# Nanobody variants against an Arthrobacter cupin domain-containing protein

Target, a cupin domain-containing protein from Arthrobacter: MSVKTAEWFSAPGLELEHQPIPAADVLAGNPGTAIRELEPLDGASVGIWEMTPGTATDTEAEEVFVVLSGKARIEFLDTGDFLDIAAGDVVRLRAGQRTAWTVTQTLRTVYFASE

Starting nanobody, numbered sequentially along the chain: EVQLQASGGGLVQAGGSLRLSCAASGRTEEIYAMAWFRQAPGKEREFVTAITWSDGSTSYTDSVKGRFTISRDNAKNTVYLEMNSLKPEDTAVYYCATGPNRRGRRPSSESRYDYWGQGTQVTVSS

The two are predicted to dock like this:
């Protein structure tokens, strides 16, 4: 339950419960993901997201995220473009993009997304 | 990979109550959330309620708040929808749905849910 005045916590120190990525989406390794959903901001979804090492595909929402820690490559499957990302990087994704994420060091982000 | 079986629908008079069940089987370790949607004749399918599997957080569409309660039984991989004070406008096929965790998907968004049950009919007579 959020306090009415303000909410705050340490995102790097937050413990997260991981779930396996659906097998149909896994291309390599045994990655898992975890999310801590926060109160939306004017309808935008806000949260902390984490993926452990491995490779998996996804269909993206309209979002921006900031990498808190870890290393990964995002491959954009429709174009063949890719990004190598690490702590401090800010990434904008567009709804409907098909991606493959290869995580080499557990990746933790804060994200802001809309439907 | 996940199969859902919804049950518990039926005919009830306005003001009455029903309890729906949705049992999940298959790769249930992939479940992050379960939801109920409904579709009345001639209308688009609409969100009713959802529950997050791990922490029990719930969401409800405004028209059912205070009348409907979603709950879960993790041991049975089952969610329940207790429907009280039913109204004729609650008449619809009720679908349960589930999916893995995904960033940026609201509980009310159909895109959050990969697997859908066949539905169970709820009819509320006036």
């Amino acid at each position: 339950m959020s306090v009415k005045t303000a909410e705050w916590f340490s995102a790097p120190g937050l413990e997260l419960e991981h779930q396996p990525i659906p097998a149909a989406d896994v291309l390599a390794g045994n990655p898992g993901t975890a999310i801590r959903e926060l109160e939306p901001l004017d309808g935008a979804s806000v949260g902390i997201w984490e993926m452990t090492p491995g490779t998996a595909t996804d269909t993206e929402a309209e979002e921006v995220f900031v990498v808190l820690s870890g290393k990964a490559r995002i491959e954009f499957l429709d174009t063949g473009d890719f990004l190598d990302i690490a702590a401090g990087d800010v990434v904008r994704l567009r709804a409907g993009q098909r991606t493959a994420w290869t995580v080499t060091q557990t990746l933790r982000t804060v994200y802001f997304a809309s439907e | 990979e996940v199969q859902l079986q919804a049950s518990g629908g039926g005919l009830v008079q306005a003001g009455g109550s029903l309890r729906l069940s949705c049992a999940a089987s298959g790769r249930t370790e992939e479940i992050y959330a379960m939801a109920w949607f409904r579709q009345a004749p001639g209308k688009e399918r609409e969100f009713v309620t959802a529950i997050t599997w791990s922490d029990g957080s719930t969401s409800y569409t405004d028209s059912v708040k205070g009348r409907f309660t979603i709950s879960r039984d993790n041991a049975k991989n089952t969610v329940y929808l207790e429907m009280n004070s039913l109204k004729p406008e609650d008449t619809a096929v009720y679908y349960c749905a589930t999916g893995p965790n995904r960033r940026g998907r609201r509980p009310s968004s159909e895109s959050r849910y990969d697997y859908w049950g066949q539905g169970t009919q709820v009819t509320v007579s006036s």

All structures and binding effects described here were computed, and none was measured.

## R112W

The nanobody mutation R112W was predicted to bind more weakly than the starting design, which remained the reference, meaning the best design so far. In CDR3, R112 had formed a salt bridge with target E37, whereas the uncharged tryptophan only grazed that carboxylate. Elsewhere, binder Y32 lost its hydrogen bond to E37, and binder N101 lost a hydrogen bond to target Q19 and its packing against target T33. The salt bridge may therefore have helped position neighbouring contacts.

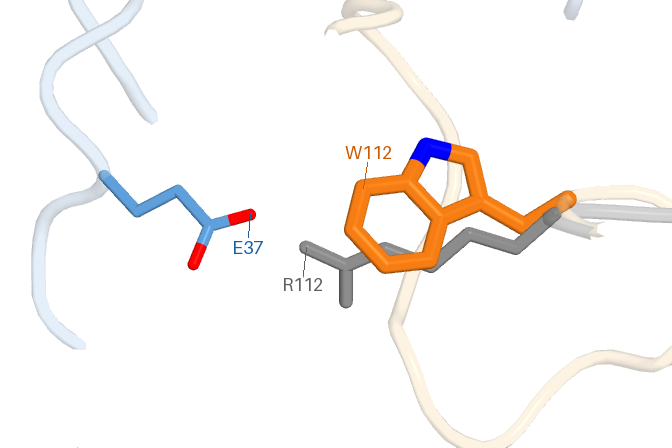
R112W near target E37, with the old side chain in gray, the new one in orange and the target in blue. Each close-up shows one of several predicted models, with close polar atoms joined by dashes; the text goes by what most predictions agree on, which may be fewer bonds.

## S54H+P100M+R103Y

S54H+P100M+R103Y greatly underperformed the reference in silico and was dropped. In the reference, CDR2 residue S54 lay at the fringe of target E17, and CDR3 residue P100 rested against target P22. Binder R103 nestled among target W49, E63, W101 and Y111, with salt bridges to E60 and E63. Tyrosine could not supply that positive charge, a plausible cost, but the variant had no reliable binding geometry from which to judge each mutation.

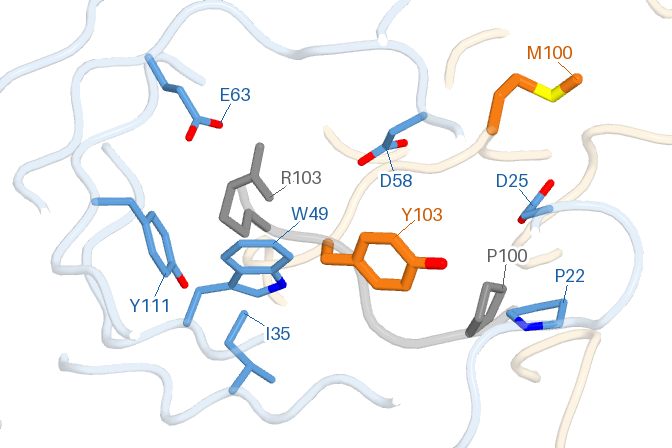
R103Y and P100M, shown with target residues including P22, W49, E63 and Y111.

## E29Y+R106P+S109L

The variant E29Y+R106P+S109L was a much poorer predicted binder and was not kept. E29, in CDR1, had lain against target P20. In CDR3, R106 had hydrogen-bonded to the backbone of target G43 and, through its own backbone, to target E115, which also accepted a bond from binder S109. The variant could not be placed with confidence. Proline lacks a backbone NH and leucine a hydroxyl, so bonding to E115 may have suffered.

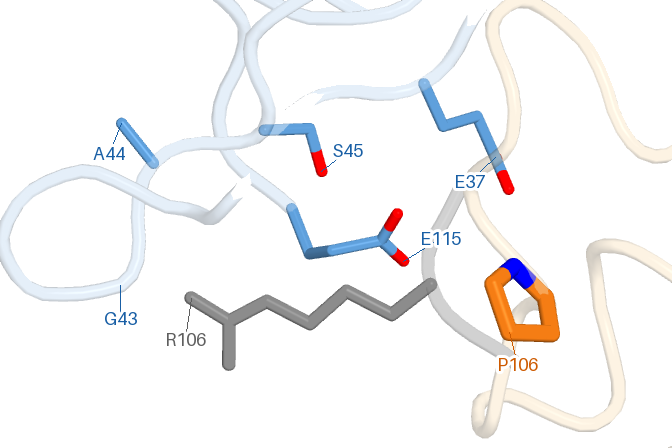
R106P overlaid on the reference pose, near target G43, S45 and E115.

## I31Q+Y32I+R103Y

With I31Q+Y32I+R103Y, the modelled interface deteriorated sharply, and the reference stood. In CDR1, I31 had bonded to target Q19 through its backbone, while Y32 had contacted Q19 and hydrogen-bonded to target E37. Isoleucine at 32 could not offer that side-chain bond, and tyrosine again removed the charge at 103. Either loss could have mattered, although the position of the variant on the target was uncertain.

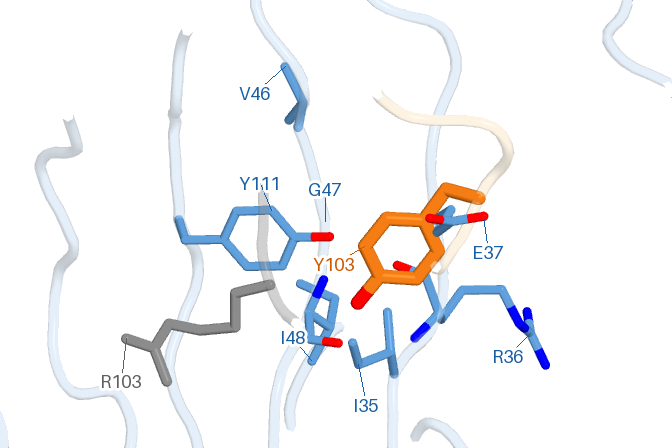
R103Y superimposed on the reference pose, with target residues including I35, E37 and Y111.

## I31V+Y32L+R112K

I31V+Y32L+R112K was predicted to bind far more weakly and was set aside. Valine retained the backbone with which binder I31 had bonded to target Q19, but the other mutations altered the binder's partners for target E37. Leucine lacked the hydroxyl of Y32, and lysine kept the charge of R112 without its broad, hydrogen-bonding guanidinium group. No dependable pose emerged, so a weakened hold on E37 was only a possible explanation.

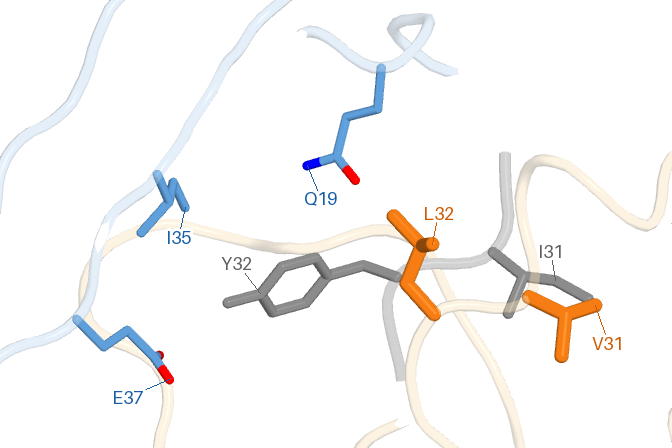
Y32L and I31V beside target Q19, I35 and E37.

## P100M+N101Y+R106H

The CDR3 combination P100M+N101Y+R106H was predicted to be very harmful and was discarded. Binder N101 had hydrogen-bonded to target Q19 and T33 and fitted against T33 and I35. The new contacts could not be established. Tyrosine may have been too bulky for that site, methionine may have loosened the loop where proline met target P22, and histidine may have fallen short of target G43.

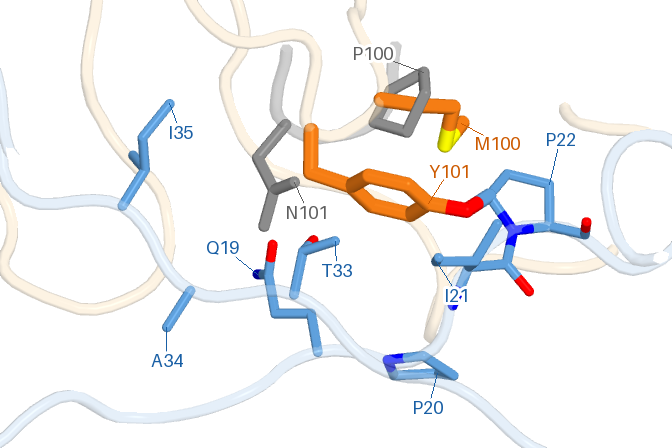
N101Y and P100M with target residues including Q19, P22, T33 and I35.

## E29F+S54N+R103V

E29F+S54N+R103V fell far below the reference in silico and went no further. The mutations changed the binder's contact with target P20, its marginal approach to target E17 and its salt bridges to target E60 and E63. Short, neutral valine seemed a poor substitute for arginine in that acidic, aromatic site, but no convincing complex was obtained to confirm this.

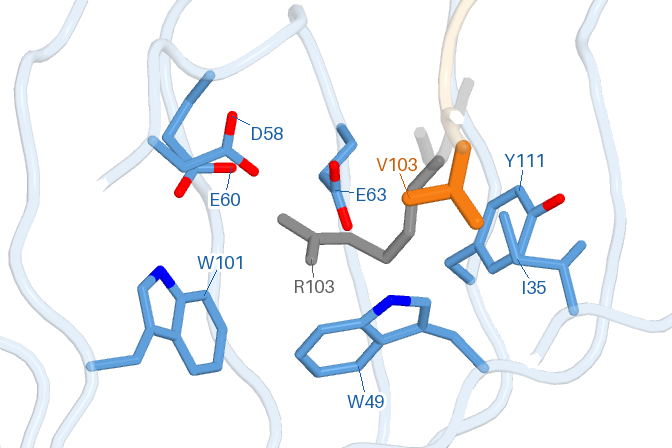
R103V laid onto the reference pose, with target W49, E60, E63, W101 and Y111.

## E29S+R102K+R112Y

E29S+R102K+R112Y was a poorer predicted binder, so the starting design was retained. Serine offered less surface than E29 had presented to target P20, while CDR3 residue R102 had only skimmed target D25, I35 and D58. Tyrosine at 112, like tryptophan earlier, could not form a salt bridge with target E37. That shared loss was a reasonable suspect, though this variant's binding mode remained unresolved.

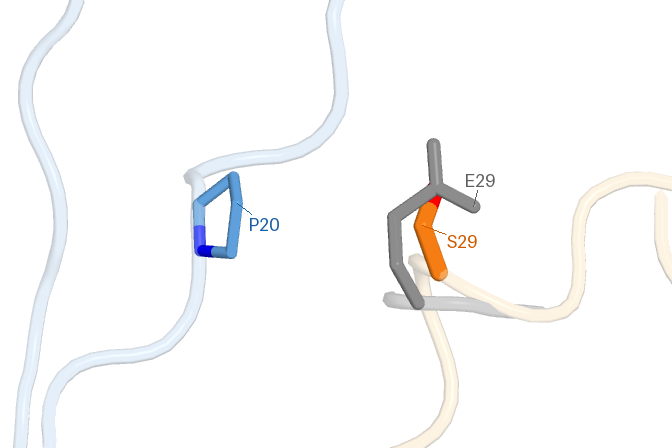
E29S next to target P20.

## S54V+R103E+S111R

The modelled interface deteriorated greatly with S54V+R103E+S111R, which was rejected. Binder S54 and S111 had made only glancing contact with target E17 and E115, respectively. R103E, by contrast, reversed the charge that had paired with target E60 and E63. Repulsion between carboxylates was a likely contributor, although the model gave no trustworthy placement for the variant.

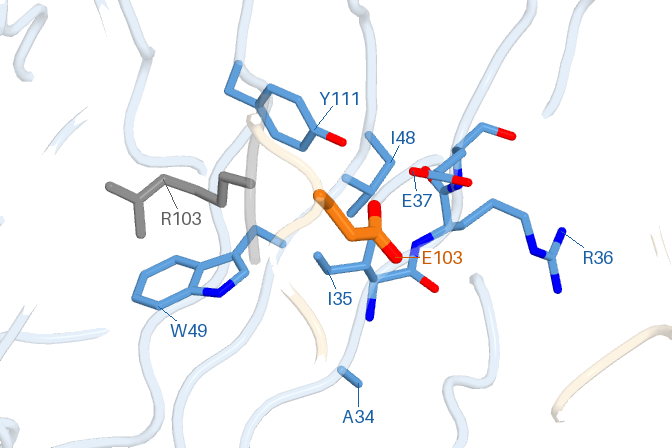
R103E overlaid on the reference pose, with target residues including I35, E37, W49 and Y111.

## E30W+S54N+R102K

E30W+S54N+R102K outperformed the starting design in silico and became the reference. In CDR1, E30 had contacted only target P22, whereas tryptophan spread across P20, P22 and A23, a nonpolar stretch suited to an aromatic ring. Binder N54 gained a hydrogen bond to target E17, and K102 merely brushed target I35. The backbone of binder N101 also gained a bond to target Q19. S54N and R102K had each appeared in a poorer variant with different partners, and the contribution of each mutation here could not be separated.

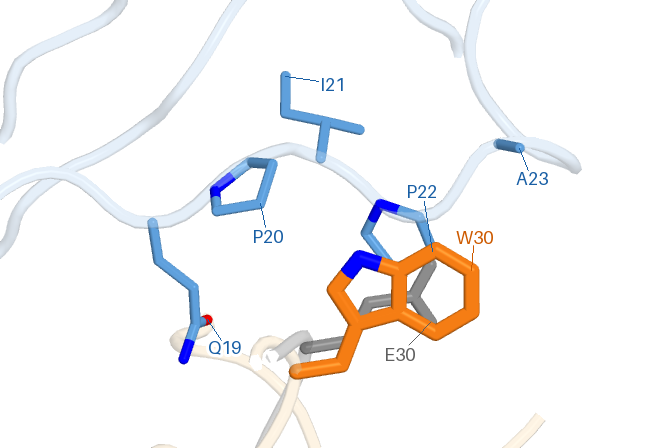
E30W alongside the target segment from Q19 to A23.

## E29Q+R103K+G104V

E29Q+R103K+G104V was predicted to bind much more weakly than the new reference and was not carried forward. Binder E29 had by then added a backbone bond to target Q19, and G104 lay loosely beside target S45, A61, Y111, A113 and E115. The variant's pose was unreliable. Lysine preserved the charge at 103, so the shape of arginine may have mattered, or valine may have crowded the space that glycine left open.

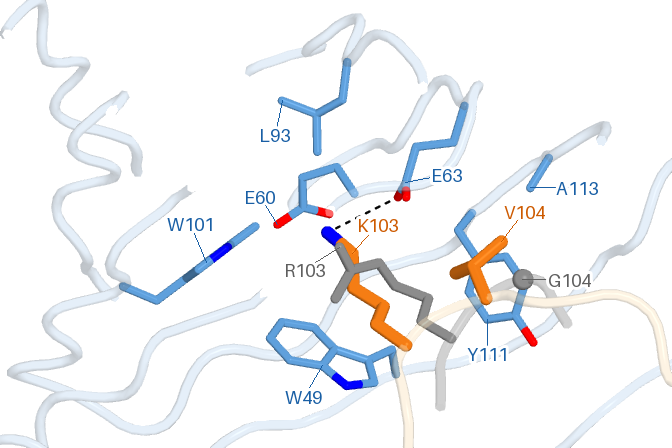
R103K and G104V with target residues including W49, E60, E63, Y111 and A113.

## W30I+R103V+R106Y

W30I+R103V+R106Y underperformed by a wide margin in silico, leaving the reference unchanged. Isoleucine reduced the surface available for target P20, P22 and A23, valine removed the charge facing target E60 and E63, and tyrosine replaced a residue whose backbone had bonded to target E115. Without a credible model of the complex, these possible costs could not be ranked.

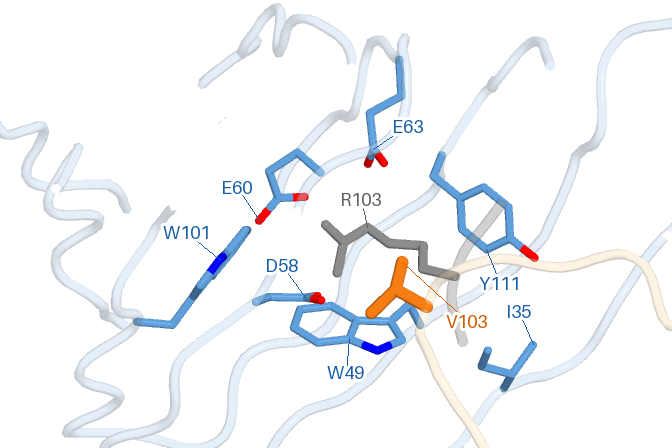
R103V placed on the reference pose, among target W49, E60, E63, W101 and Y111.

## N101I

The single mutation N101I was predicted to bind more tightly and was adopted as the reference. Isoleucine gave up the hydrogen bonds of asparagine to target T33, kept the backbone bond to target Q19, and extended its packing from T33 and I35 to include Q19 and A34. Binder Y32 gained contact with I35 and binder R106 a salt bridge to target E115, while binder N54 lost its bond to target E17. Close nonpolar contact apparently suited this strand surface better than the polar bonds it replaced.

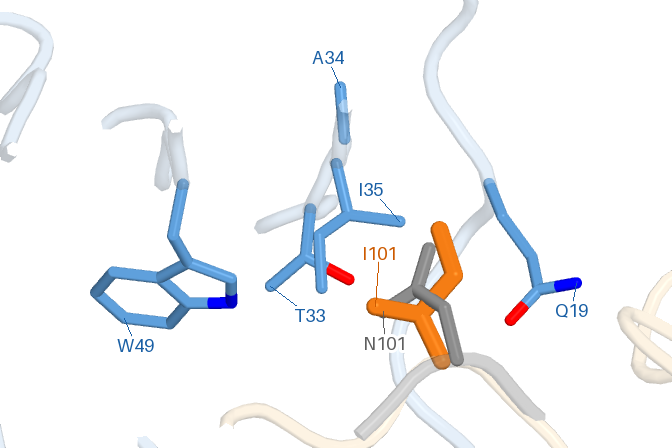
N101I with target Q19, T33, A34, I35 and W49.

## I31Y+R105V+R106K

I31Y+R105V+R106K was predicted to be strongly harmful and was not retained. Binder Y31 preserved the backbone bond to target Q19. In CDR3, however, R105 and R106 had both formed salt bridges with target E115, and R105 had also bonded to the backbone of target T59. V105 made only faint contact with target E37 and S45, and K106 bonded to the backbone of target G43 instead of E115. Binder S109 also released E115, and binder E29 and I101 lost their backbone bonds to Q19. The dismantled network around E115 probably explained much of the decline.

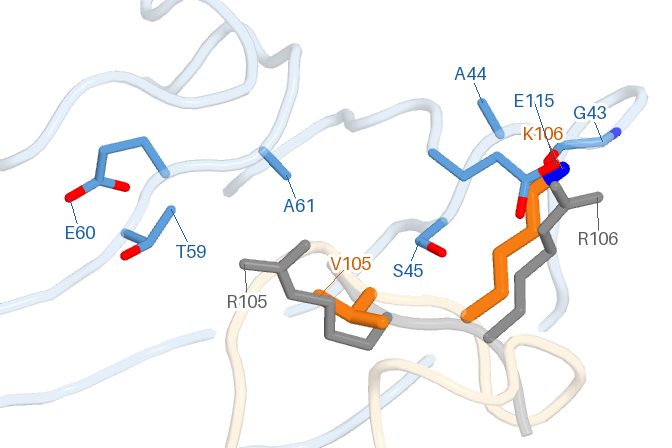
R106K and R105V near target G43, S45, T59, A61 and E115.

## I101A

I101A was a far poorer predicted binder, and isoleucine was kept. Alanine preserved the backbone bond to target Q19 and the contact with I35, but no longer lay snugly against Q19, T33 and A34. Binder R106 traded its salt bridge with target E115 for contacts with target G43. Together with N101I, this suggested that the site needed enough side-chain bulk to fill it, and that nonpolar character alone was insufficient.

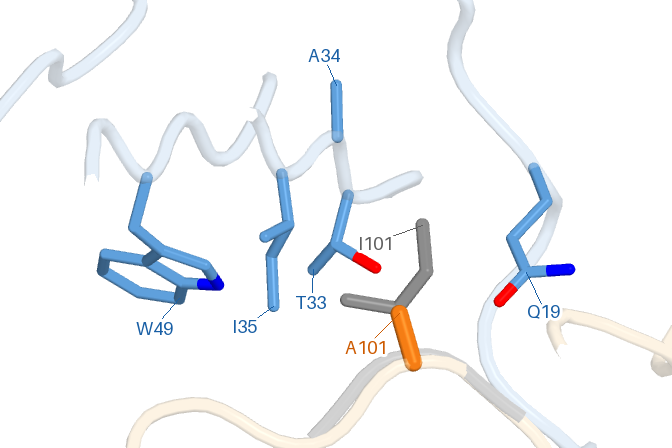
I101A with target Q19, T33, A34, I35 and W49.

## N54R+I101T+R103M

With N54R+I101T+R103M, the modelled interface deteriorated severely, and the variant was abandoned. Binder N54 had been only marginally in contact with target E17. Threonine offered less nonpolar surface than isoleucine to target T33, A34 and I35, and methionine had length but no charge for target E60 and E63. Both were plausible costs, but the variant's contacts could not be reliably assigned.

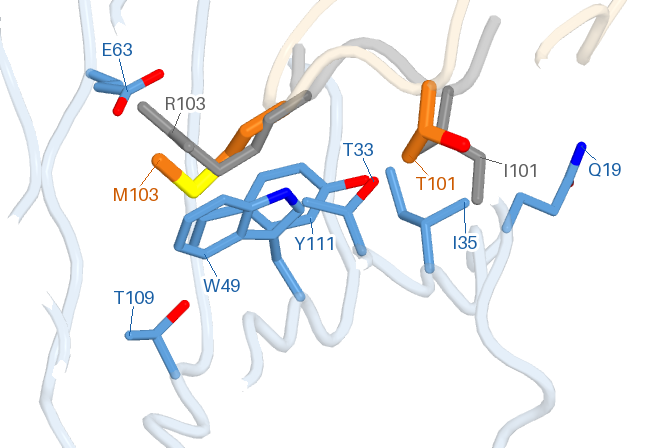
R103M and I101T with target residues including T33, I35, W49, E63 and Y111.

## E29D+Y32H+S109A

E29D+Y32H+S109A was predicted to bind more weakly, and the reference was unchanged. Binder D29 still met target P20 but lost the backbone bond to target Q19, as did binder I101. H32 stayed against target I35 and hydrogen-bonded to Q19 in place of target E37. A109, lacking a hydroxyl, could not keep the bond to target E115. The new histidine bond apparently did not offset these losses.

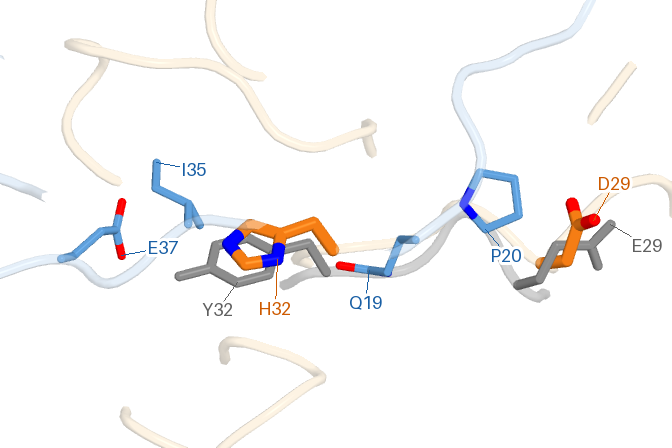
Y32H and E29D beside target Q19, P20, I35 and E37.

## T52I+E110K+S111A

T52I+E110K+S111A was a better predicted binder and became the reference. In CDR2, T52 had made no lasting contact, and I52 only just reached target E37. In CDR3, neither E110 nor K110 engaged the target consistently, and A111 gave up the hydrogen bond that S111 had by then formed with target E115. Binder R105 gained contact with target A61, while binder W30 lost contact with target P20. These contacts did not readily explain the gain, although E110K may have helped by making the binder more positive near an acidic surface.

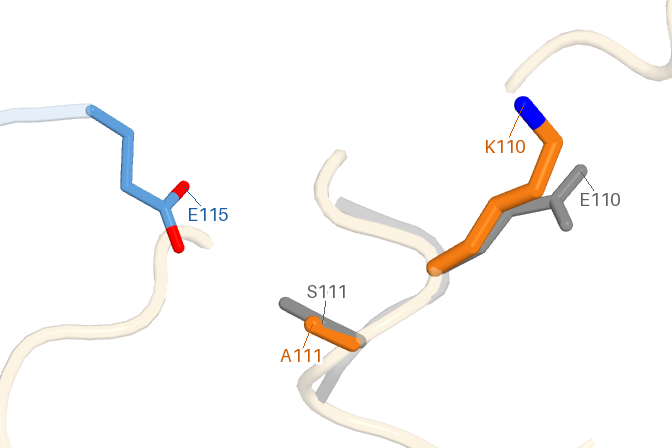
S111A and E110K near target E115.

## The final design

The best design overall carried E30W+T52I+S54N+N101I+R102K+E110K+S111A. It was predicted to bind much more tightly than the starting nanobody, with a confidently modelled interface.

Final sequence: EVQLQASGGGLVQAGGSLRLSCAASGRTEWIYAMAWFRQAPGKEREFVTAIIWNDGSTSYTDSVKGRFTISRDNAKNTVYLEMNSLKPEDTAVYYCATGPIKRGRRPSSKARYDYWGQGTQVTVSS

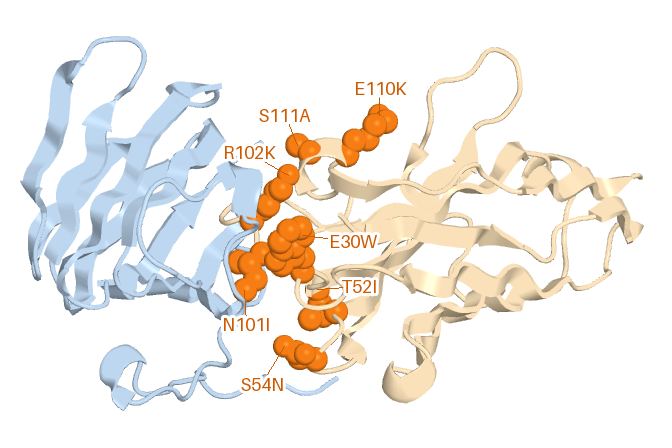
The final complex, with the target in pale blue, the binder in pale orange and side chains that differ from the start as orange spheres.

## What the predictions favored

The predictions favored a CDR3 that met the target's glutamates with arginines. Binder R103 paired with target E60 and E63 amid W49, W101 and Y111. Every variant replacing it fared far worse, even with lysine, although all carried other mutations. Binder R112 paired with target E37, supported by a hydrogen bond from binder Y32, and tryptophan alone at 112 was predicted to be harmful. Binder R105, R106 and S109 converged on target E115.

Nonpolar surfaces called for well-fitted nonpolar side chains. The clearest evidence came from binder position 101, where isoleucine against target T33, A34 and I35 outperformed both asparagine and alanine in silico. Binder W30 and P100 covered target P22, with W30 also reaching A23, although the benefit of tryptophan was never isolated. The backbones of binder E29, I31 and I101 bonded to target Q19.

The predictions argued against neutralizing or reversing the charges of the interface arginines, shrinking residue 101, or removing the hydroxyls of binder Y32 and S109, though the hydroxyls were changed only in combinations. Peripheral binder positions 52, 54, 102, 110 and 111 accepted substitutions while the central contacts stayed in place.